# Design review: a minibinder against Penicillium thioredoxin

Target, thioredoxin from Penicillium: MTIIAIESKADFTSKILSTTDLVVLDCWATWCGPCKAIEPKLEEFSAAFSQVKFYKLNVDDPAVADVVQELNVRAMPTVMFFEKGEKVTEIVGADLHGIERGIQALVATLV

Starting binder: SNEFYAFIRLLIRLLRESRDPEAKAFYRRVRSILVRHGPDKVDDPEFQRELREAMRAQEYIPEEVREVLRRRYGVD

The predicted pose of the binder on its target:
């Protein structure tokens, strides 16, 4: 399954803020080796955790510069976790174990 | 660990109930530290240092949060 890109502020609002979904947002850049290294595993997670919506945000895309500023992205990669439009967790760096635990913590709230 | 997920849920409840951006940021920071280290980590010095740093940056910590941090993680 391909992780869907956030392409504008309006897109960010509709898919991540104005929703009841559980969301994982992968903040990445084209120059970021570690970002590319974790992408195959994020694709695996998106298939394994189908109750969670996975999106990605290219921090160098001018179309989302205002979103990047608003989210206060400081390092690449940063994976952010949202519940009902509220950011609840972030994992900084290529920490696949921490990312998986973040997803599991989101899923645990469905009970 | 049952206590781990109970604390995770407490932090999210407090985050959602709060109207204070600094308090919300604190609950999110603590939750992120817990998630990154995992449910079984309790007394690792680096983990405890991260928790203490988060606590020092916060002016007010609800007693129910402070009690869990002290009792389970040995930080105050």
């Amino acid at each position: 399954m391909t992780i869907i890109a956030i392409e504008s502020k309006a897109d960010f609002t509709s898919k991540i803020l104005s929703t009841t979904d559980l969301v994982v947002l992968d903040c990445w850049a084209t120059w970021c080796g570690p970002c590319k290294a974790i992408e195959p595993k994020l694709e695996e997670f998106s298939a394994a955790f189908s109750q969670v919506k996975f999106y990605k945000l290219n921090v160098d895309d001018p179309a989302v510069a205002d979103v990047v500023q608003e989210l206060n992205v400081r390092a690449m990669p940063t994976v952010m976790f949202f519940e009902k439009g509220e950011k609840v967790t972030e994992i900084v760096g290529a920490d696949l174990h921490g990312i998986e635990r973040g997803i599991q913590a989101l899923v645990a709230t469905l009970v | 660990s049952n206590e781990f997920y109970a604390f995770i849920r407490l932090l999210i409840r407090l985050l959602r109930e709060s109207r204070d951006p600094e308090a919300k940021a604190f609950y999110r920071r603590v939750r992120s530290i817990l998630v990154r280290h995992g449910p079984d980590k309790v007394d690792d010095p680096e983990f405890q240092r991260e928790l203490r740093e988060a606590m020092r940056a916060q002016e007010y910590i609800p007693e129910e949060v402070r009690e869990v941090l002290r009792r389970r993680y040995g930080v105050d």

All structures and binding outcomes described here are computed predictions, and none has been measured.

## The binder helices facing the target's strand and Arg101

The first candidate makes the replacement Val35→Leu in the binder's second helix. Val35 rests against target Thr89 and Arg101, and its backbone hydrogen bonds to Arg101. The predicted result is a large loss of binding relative to the starting design, which serves as the reference until a candidate beats it. No reliable bound arrangement emerges. The longer leucine may not fit the space available in this design.

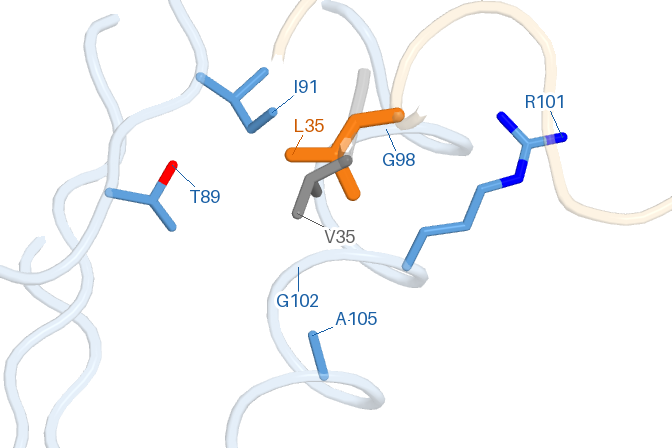
Val35→Leu, with the old side chain in gray, the new one in orange, and target residues including Thr89, Ile91 and Arg101 in blue. In every panel, a dashed line is a polar contact in that particular model; only those that persist from model to model count as bonds in the text.

The next candidate is Arg16→Glu + Arg28→Lys. Binder Arg16 grazes target Glu83, while Arg28 lies against target Lys87 and Val88, bonding to the Lys87 backbone despite their like charges. With both introduced, the modelled complex is far weaker and has no dependable geometry. Repulsion between Glu16 and Glu83 is plausible, but neither replacement is tested alone.

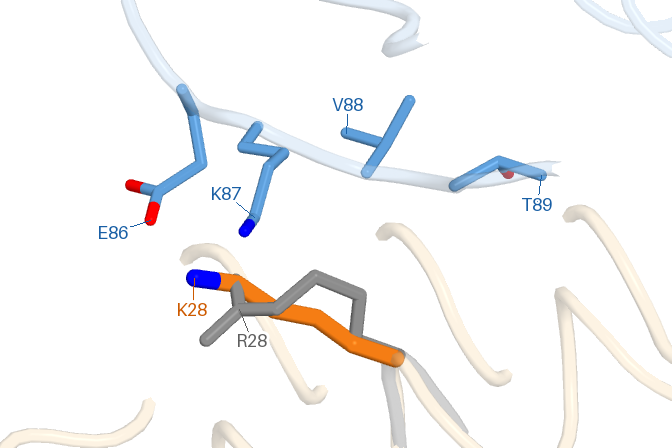
Arg28→Lys, laid onto the reference pose beside target Glu86, Lys87, Val88 and Thr89.

Leu15→Ile + Val35→Asn alters the binder's contact with target Glu86 through Leu15, and with Thr89 and Arg101 through Val35. The pair is expected to lower affinity sharply, and the binder cannot be placed with confidence. A polar amide may suit the valine's site poorly, and isoleucine's branching near the backbone may disturb the first helix.

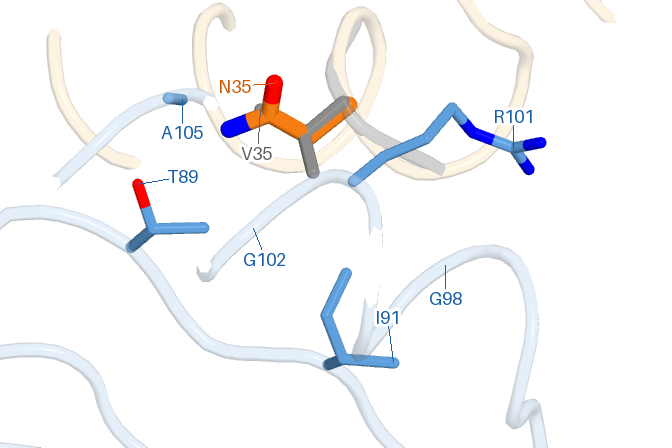
Val35→Asn, laid onto the reference pose near target Thr89, Ile91 and Arg101.

Lys24→Ile + Arg31→Lys involves salt bridges from binder Lys24 to target Glu86 and from binder Arg31 to target Glu83. Arg31 also touches target Val88 and hydrogen bonds to Thr89. If these replacements were made, binding would probably be compromised. The resulting pose is uncertain, but isoleucine cannot form a salt bridge, and lysine may not reproduce arginine's interactions.

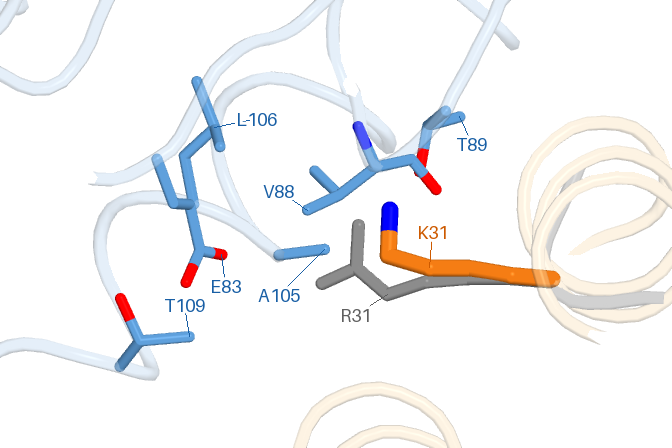
Arg31→Lys, laid onto the reference pose near target Glu83, Val88 and Thr89.

## The binder's loops and second helix

Glu59→Gly changes a binder loop residue that has no consistent contact with the target. Against the reference, it likely loses on binding, and no clear docking position is found. The contacts do not explain this, though glycine could loosen the binder's fold.

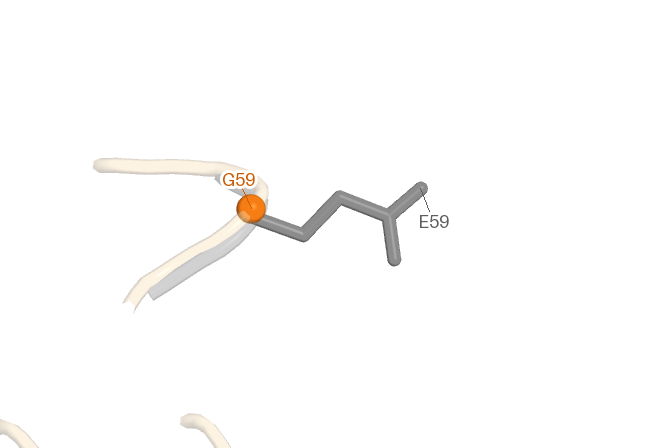
Glu59→Gly, laid onto the reference pose, with no target residue near enough to draw.

In Ser32→Tyr + Arg36→His, the binder's original serine hydrogen bonds to the backbone of target Glu90, and the backbone of its Arg36 bonds to target Arg101. Computed binding shows a large loss, with no trustworthy pose. A bulky ring may be unable to sit where serine approaches the target strand, although the histidine could also contribute.

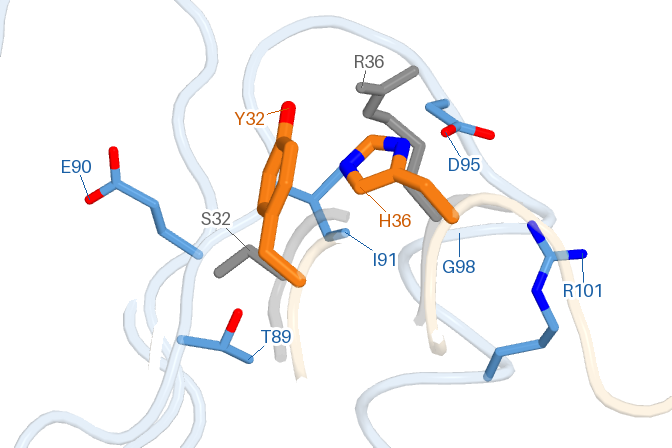
Ser32→Tyr + Arg36→His, with target residues including Thr89, Glu90 and Arg101.

Arg28→Lys + His37→Tyr replaces the binder arginine lying along target Lys87 and Val88, and a histidine that only brushes target Arg101. With both introduced, the predicted complex is tighter, and this candidate becomes the reference.

The binder shifts, and Lys28 forms a salt bridge with target Glu86, while Tyr37 still only brushes Arg101. Binder Phe4 now meets target Arg101, Tyr5 moves from target Ala108 to Gln104, Ile12 moves from target Val88 to Thr109, and Leu15 leaves Glu86. Trading a like-charged neighbor for an opposite one may help, but Lys28 also appeared in a losing pair, so it cannot take sole credit.

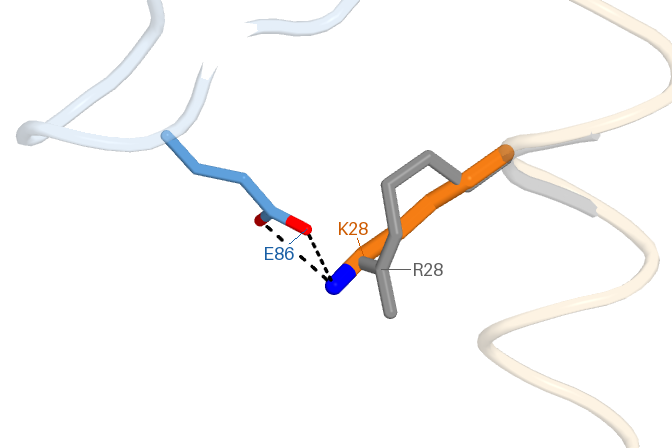
Arg28→Lys beside target Glu86, with the old binder laid onto the new pose.

Lys28→Arg + Val35→Leu acts on that bridge to target Glu86 and on the binder valine, which now touches target Thr89 and keeps its backbone bond to Arg101. The pair is expected to lower affinity. In a shifted pose, Leu35 reaches target Thr89, Ile91 and Arg101, but Arg28 has no stable partner. Binder Arg31 loses target Glu83, and binder Ile12 and Arg16 lose Thr109. These losses may outweigh the added packing, which also involves binder Tyr5 and Arg9.

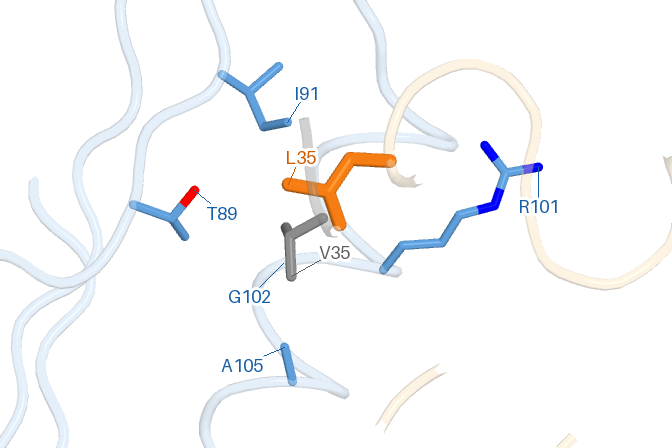
Val35→Leu among target Thr89, Ile91, Arg101, Gly102 and Ala105.

Arg9→Lys + Ser32→Thr changes binder residues that respectively touch target Val111 and hydrogen bond to target Thr89. Were both made, binding would probably be badly compromised. Lys9 contacts target Ala108, and Thr32 bonds to Thr89 and the Glu90 backbone, but binder Phe4 leaves target Arg101 and Val35 leaves Thr89. Additional hydrogen bonds may not compensate for lost packing, though the size of the drop is hard to explain.

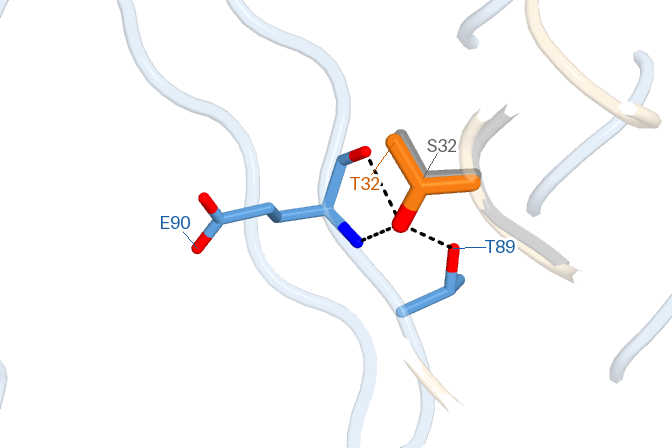
Ser32→Thr beside target Thr89 and Glu90, with the old binder laid onto the new pose.

Lys28→Asn + Gly38→Trp replaces a binder partner of target Glu86 and a loop glycine at the fringe of target Arg101. Predicted binding falls far below that of the reference, and the complex has no well-defined arrangement. Asparagine gives up the salt bridge, and tryptophan may strain or crowd the loop; either could be responsible.

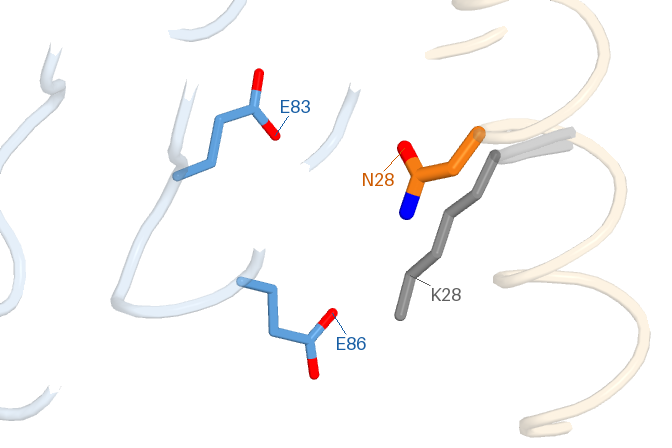
Lys28→Asn with target Glu83 and Glu86.

## Packing between the target's strand and helix

Val35→Leu is now tried alone on the reference carrying Lys28 and Tyr37, where the valine contacts target Thr89 and bonds through its backbone to Arg101. It likely loses on binding by a wide margin, and no convincing pose results. The inference is that this version of the interface also accommodates leucine poorly.

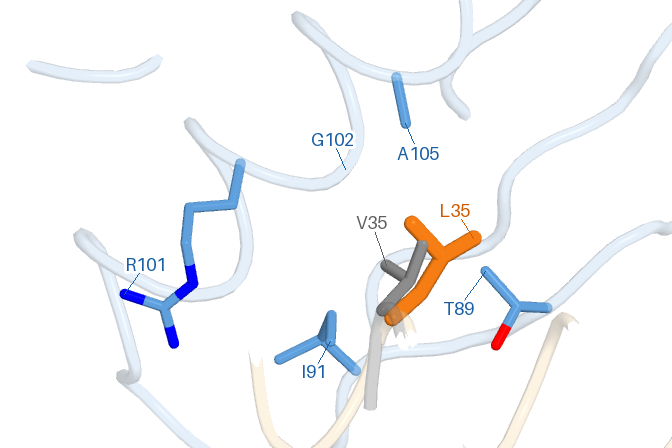
Val35→Leu with target residues including Thr89, Ile91 and Arg101.

Ile8→Val shortens a side chain in the binder's first helix that sits against target Ala105. The computed result is a loss of binding. Val8 scarcely reaches the alanine, suggesting that such a small target residue needs the binder to supply the length for close packing.

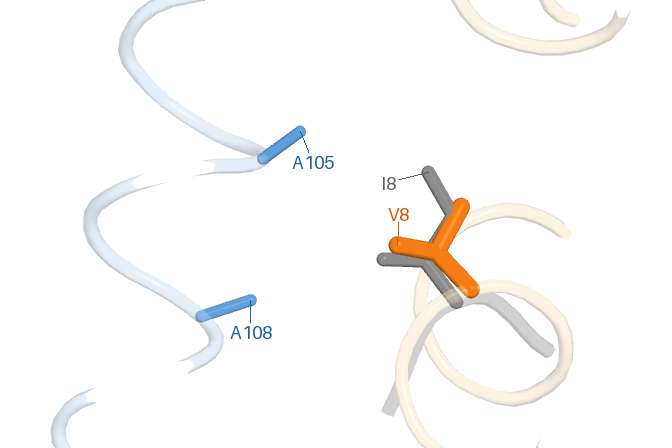
Ile8→Val opposite target Ala105 and Ala108.

Lys28→Arg + Arg31→Ile replaces the binder residues that form salt bridges with target Glu86 and Glu83, respectively. When the pair is introduced, the modelled complex is much tighter, and both are carried into the new reference.

The pose shifts, with Ile31 resting on target Thr89. Arg28 pairs with Glu86, lies against Val88, bonds to the Lys87 backbone and uses its own backbone to bond to Thr89. Binder Tyr5 gains a hydrogen bond to target Gln104 and contact with Ala105, and Arg9 meets target Thr109, while binder Phe4, Arg16 and Ser32 give up contacts. A compact hydrophobic residue at position 31 may let the second helix settle more snugly along the strand.

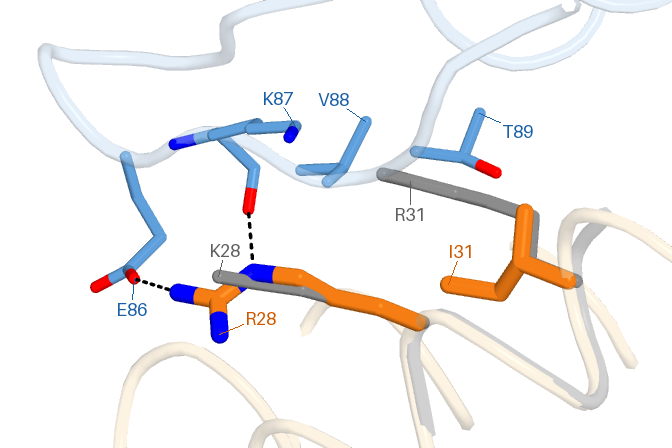
Lys28→Arg + Arg31→Ile along target Glu86 to Thr89, with the old binder laid onto the new pose.

Val35→Pro changes a binder valine that now nestles among target Ile91, Gly98, Arg101 and Gly102. It is expected to lower affinity. Proline keeps contact with Gly98 and Arg101, including the backbone bond, but loses Ile91 and Gly102. Poorer filling of the site is a likely cause, and proline may also distort the helix.

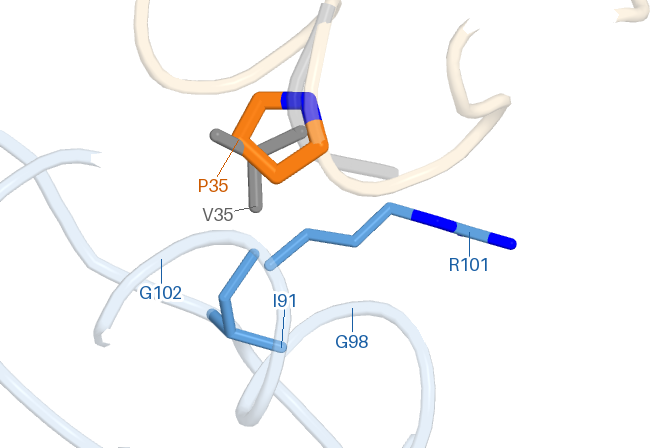
Val35→Pro among target Ile91, Gly98, Arg101 and Gly102.

Val35→Leu starts from the same valine and the same target neighbors. If it were made here, binding would probably improve, and this candidate becomes the reference. Leu35 contacts target Ile91, Arg101 and Gly102 and retains the backbone bond. Binder Phe4 regains Arg101 and Arg28 adds packing against Thr89, while Ile12 leaves target Glu83.

Leucine's value appears to depend on its surroundings, since every earlier candidate containing it also had Arg31. The earlier Lys28→Arg + Val35→Leu candidate differs from this one only at position 31, which isolates a predicted benefit of Ile31 when Leu35 is present.

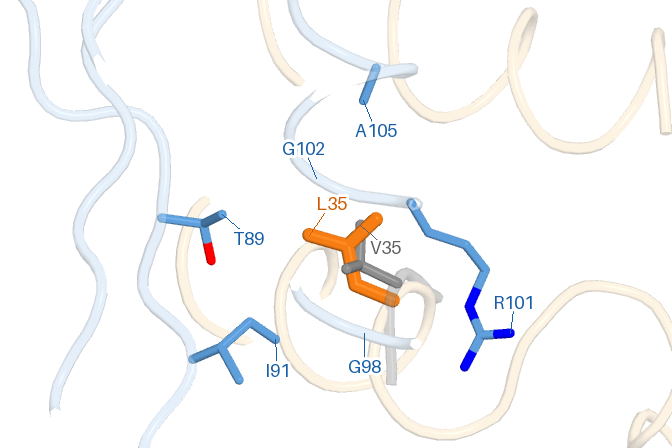
Val35→Leu with target residues including Ile91, Arg101 and Gly102.

## The contacts around target Gln104 and Glu86

In Tyr5→Asp + Pro39→Leu, the binder's tyrosine covers target Gln104 and Ala105 and hydrogen bonds to Gln104, while its loop proline skims target Arg101. Against the reference, the pair likely loses heavily on binding. Neither new residue holds a contact, and binder Phe4 loses Arg101. Removing the aromatic ring is a plausible cause, though a change in the loop cannot be excluded.

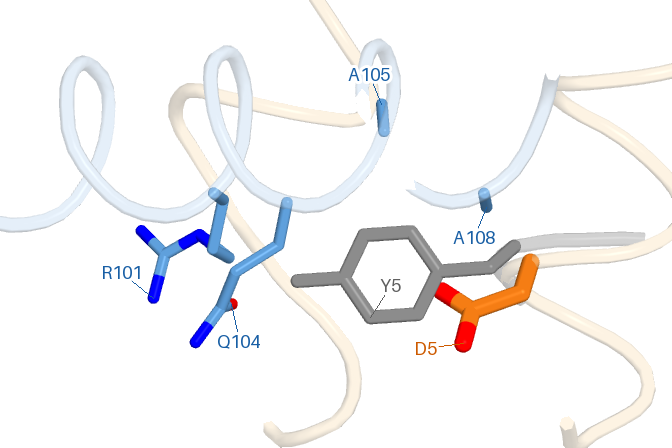
Tyr5→Asp opposite target Arg101, Gln104, Ala105 and Ala108.

Leu15→Tyr enlarges a binder residue lying against target Glu86 and Val88. The predicted result is a loss of binding. Tyr15 keeps those neighbors, adds Lys87 and bonds to its backbone, but binder Arg28 loses both its own bond there and its bridge to Glu86. Binder Ile12 and Arg16 gain packing against target Glu83, with Arg16 also nearing the like-charged Lys84. The tyrosine seems to make its contacts at a neighbor's expense.

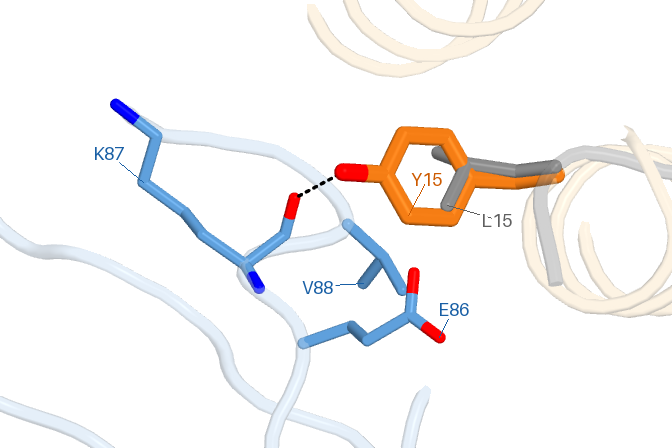
Leu15→Tyr beside target Glu86, Lys87 and Val88.

Tyr5→Phe removes the hydroxyl from the binder tyrosine that hydrogen bonds to target Gln104 and covers Gln104 and Ala105. The modelled complex is about as tight as before, so the reference keeps tyrosine. Phe5 preserves the packing without the hydrogen bond, suggesting that the ring is the useful part.

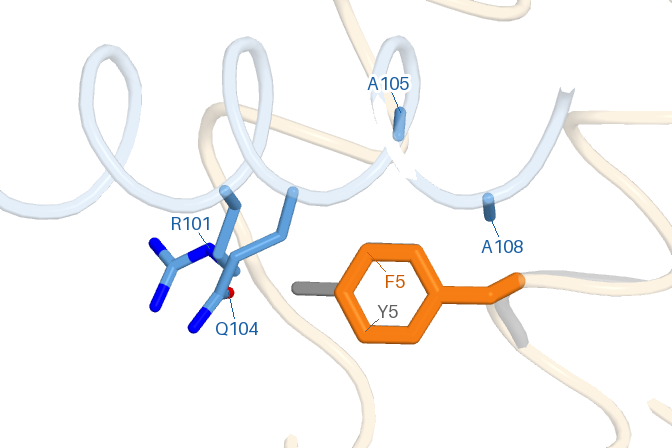
Tyr5→Phe opposite target Arg101, Gln104, Ala105 and Ala108.

Arg28→Ser shortens the binder residue that bridges to target Glu86 and packs and hydrogen bonds along Lys87 to Thr89. It is expected to leave affinity roughly intact, and the reference is retained. Ser28 bonds to the backbone of target Val88 and keeps the bond from its own backbone to Thr89, while binder Ile12 regains target Glu83. Arginine's charge and reach appear dispensable in this pose, perhaps because serine still engages the strand.

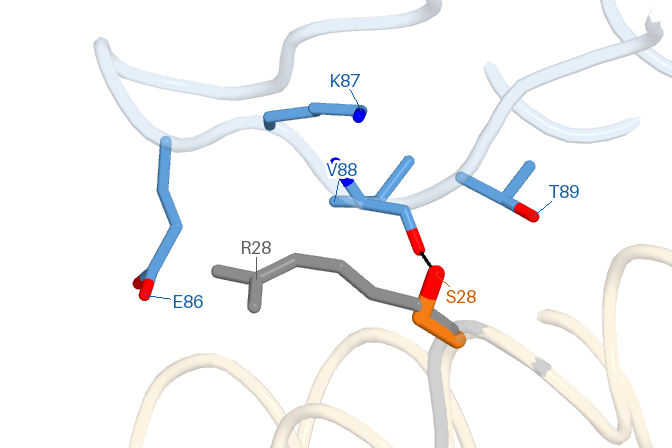
Arg28→Ser along target Glu86, Lys87, Val88 and Thr89.

## The whole interface

The best design overall carries Arg31→Ile + Val35→Leu + His37→Tyr, with position 28 back at its original arginine. It is predicted to bind far better than the starting design, and its interface is modelled with confidence.

Final binder: SNEFYAFIRLLIRLLRESRDPEAKAFYRRVISILLRYGPDKVDDPEFQRELREAMRAQEYIPEEVREVLRRRYGVD

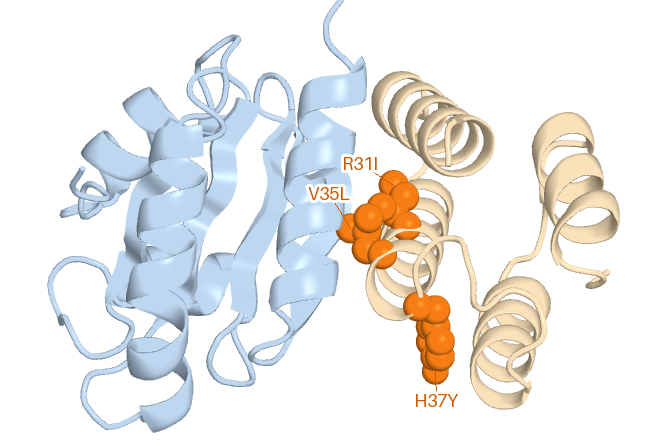
The final complex, with the target in pale blue, the binder in pale orange, and side chains that differ from the start as orange spheres.

The predictions favor a binder that spans the target's strand residues from Glu83 to Ile91 and its helix from Arg101 to Thr109. On the binder's second helix, they favor hydrophobic isoleucine at position 31 against target Thr89 and, with that in place, leucine at 35 against target Ile91, Arg101 and Gly102. Small, polar Ser32 bonds to the strand, and the backbones of residues 35 and 36 bond to Arg101. Position 28 accepts arginine or serine in this setting. Tyr37 is carried along without a clear contact role.

On the first helix, the predictions favor an aromatic ring at position 5 over target Gln104 and Ala105, isoleucine over valine at 8, and leucine at 15 against target Glu86 and Val88. Binder Phe4, Arg9 and Ile12 add packing along the target helix. Positive charges at binder positions 16 and 24 pair with target Glu83 and Glu86 and seem worth keeping, although neither is changed alone.

The single replacements to avoid are proline at 35, leucine at 35 while Arg31 remains, tyrosine at 15, valine at 8 and glycine at 59. Acidic residues at 5 or 16 and larger ones at 32 or 38 are also suspect, on the weaker evidence of paired replacements. Added contacts do not reliably improve predicted binding, and a replacement disfavored in one pose can be worth trying again once the pose changes.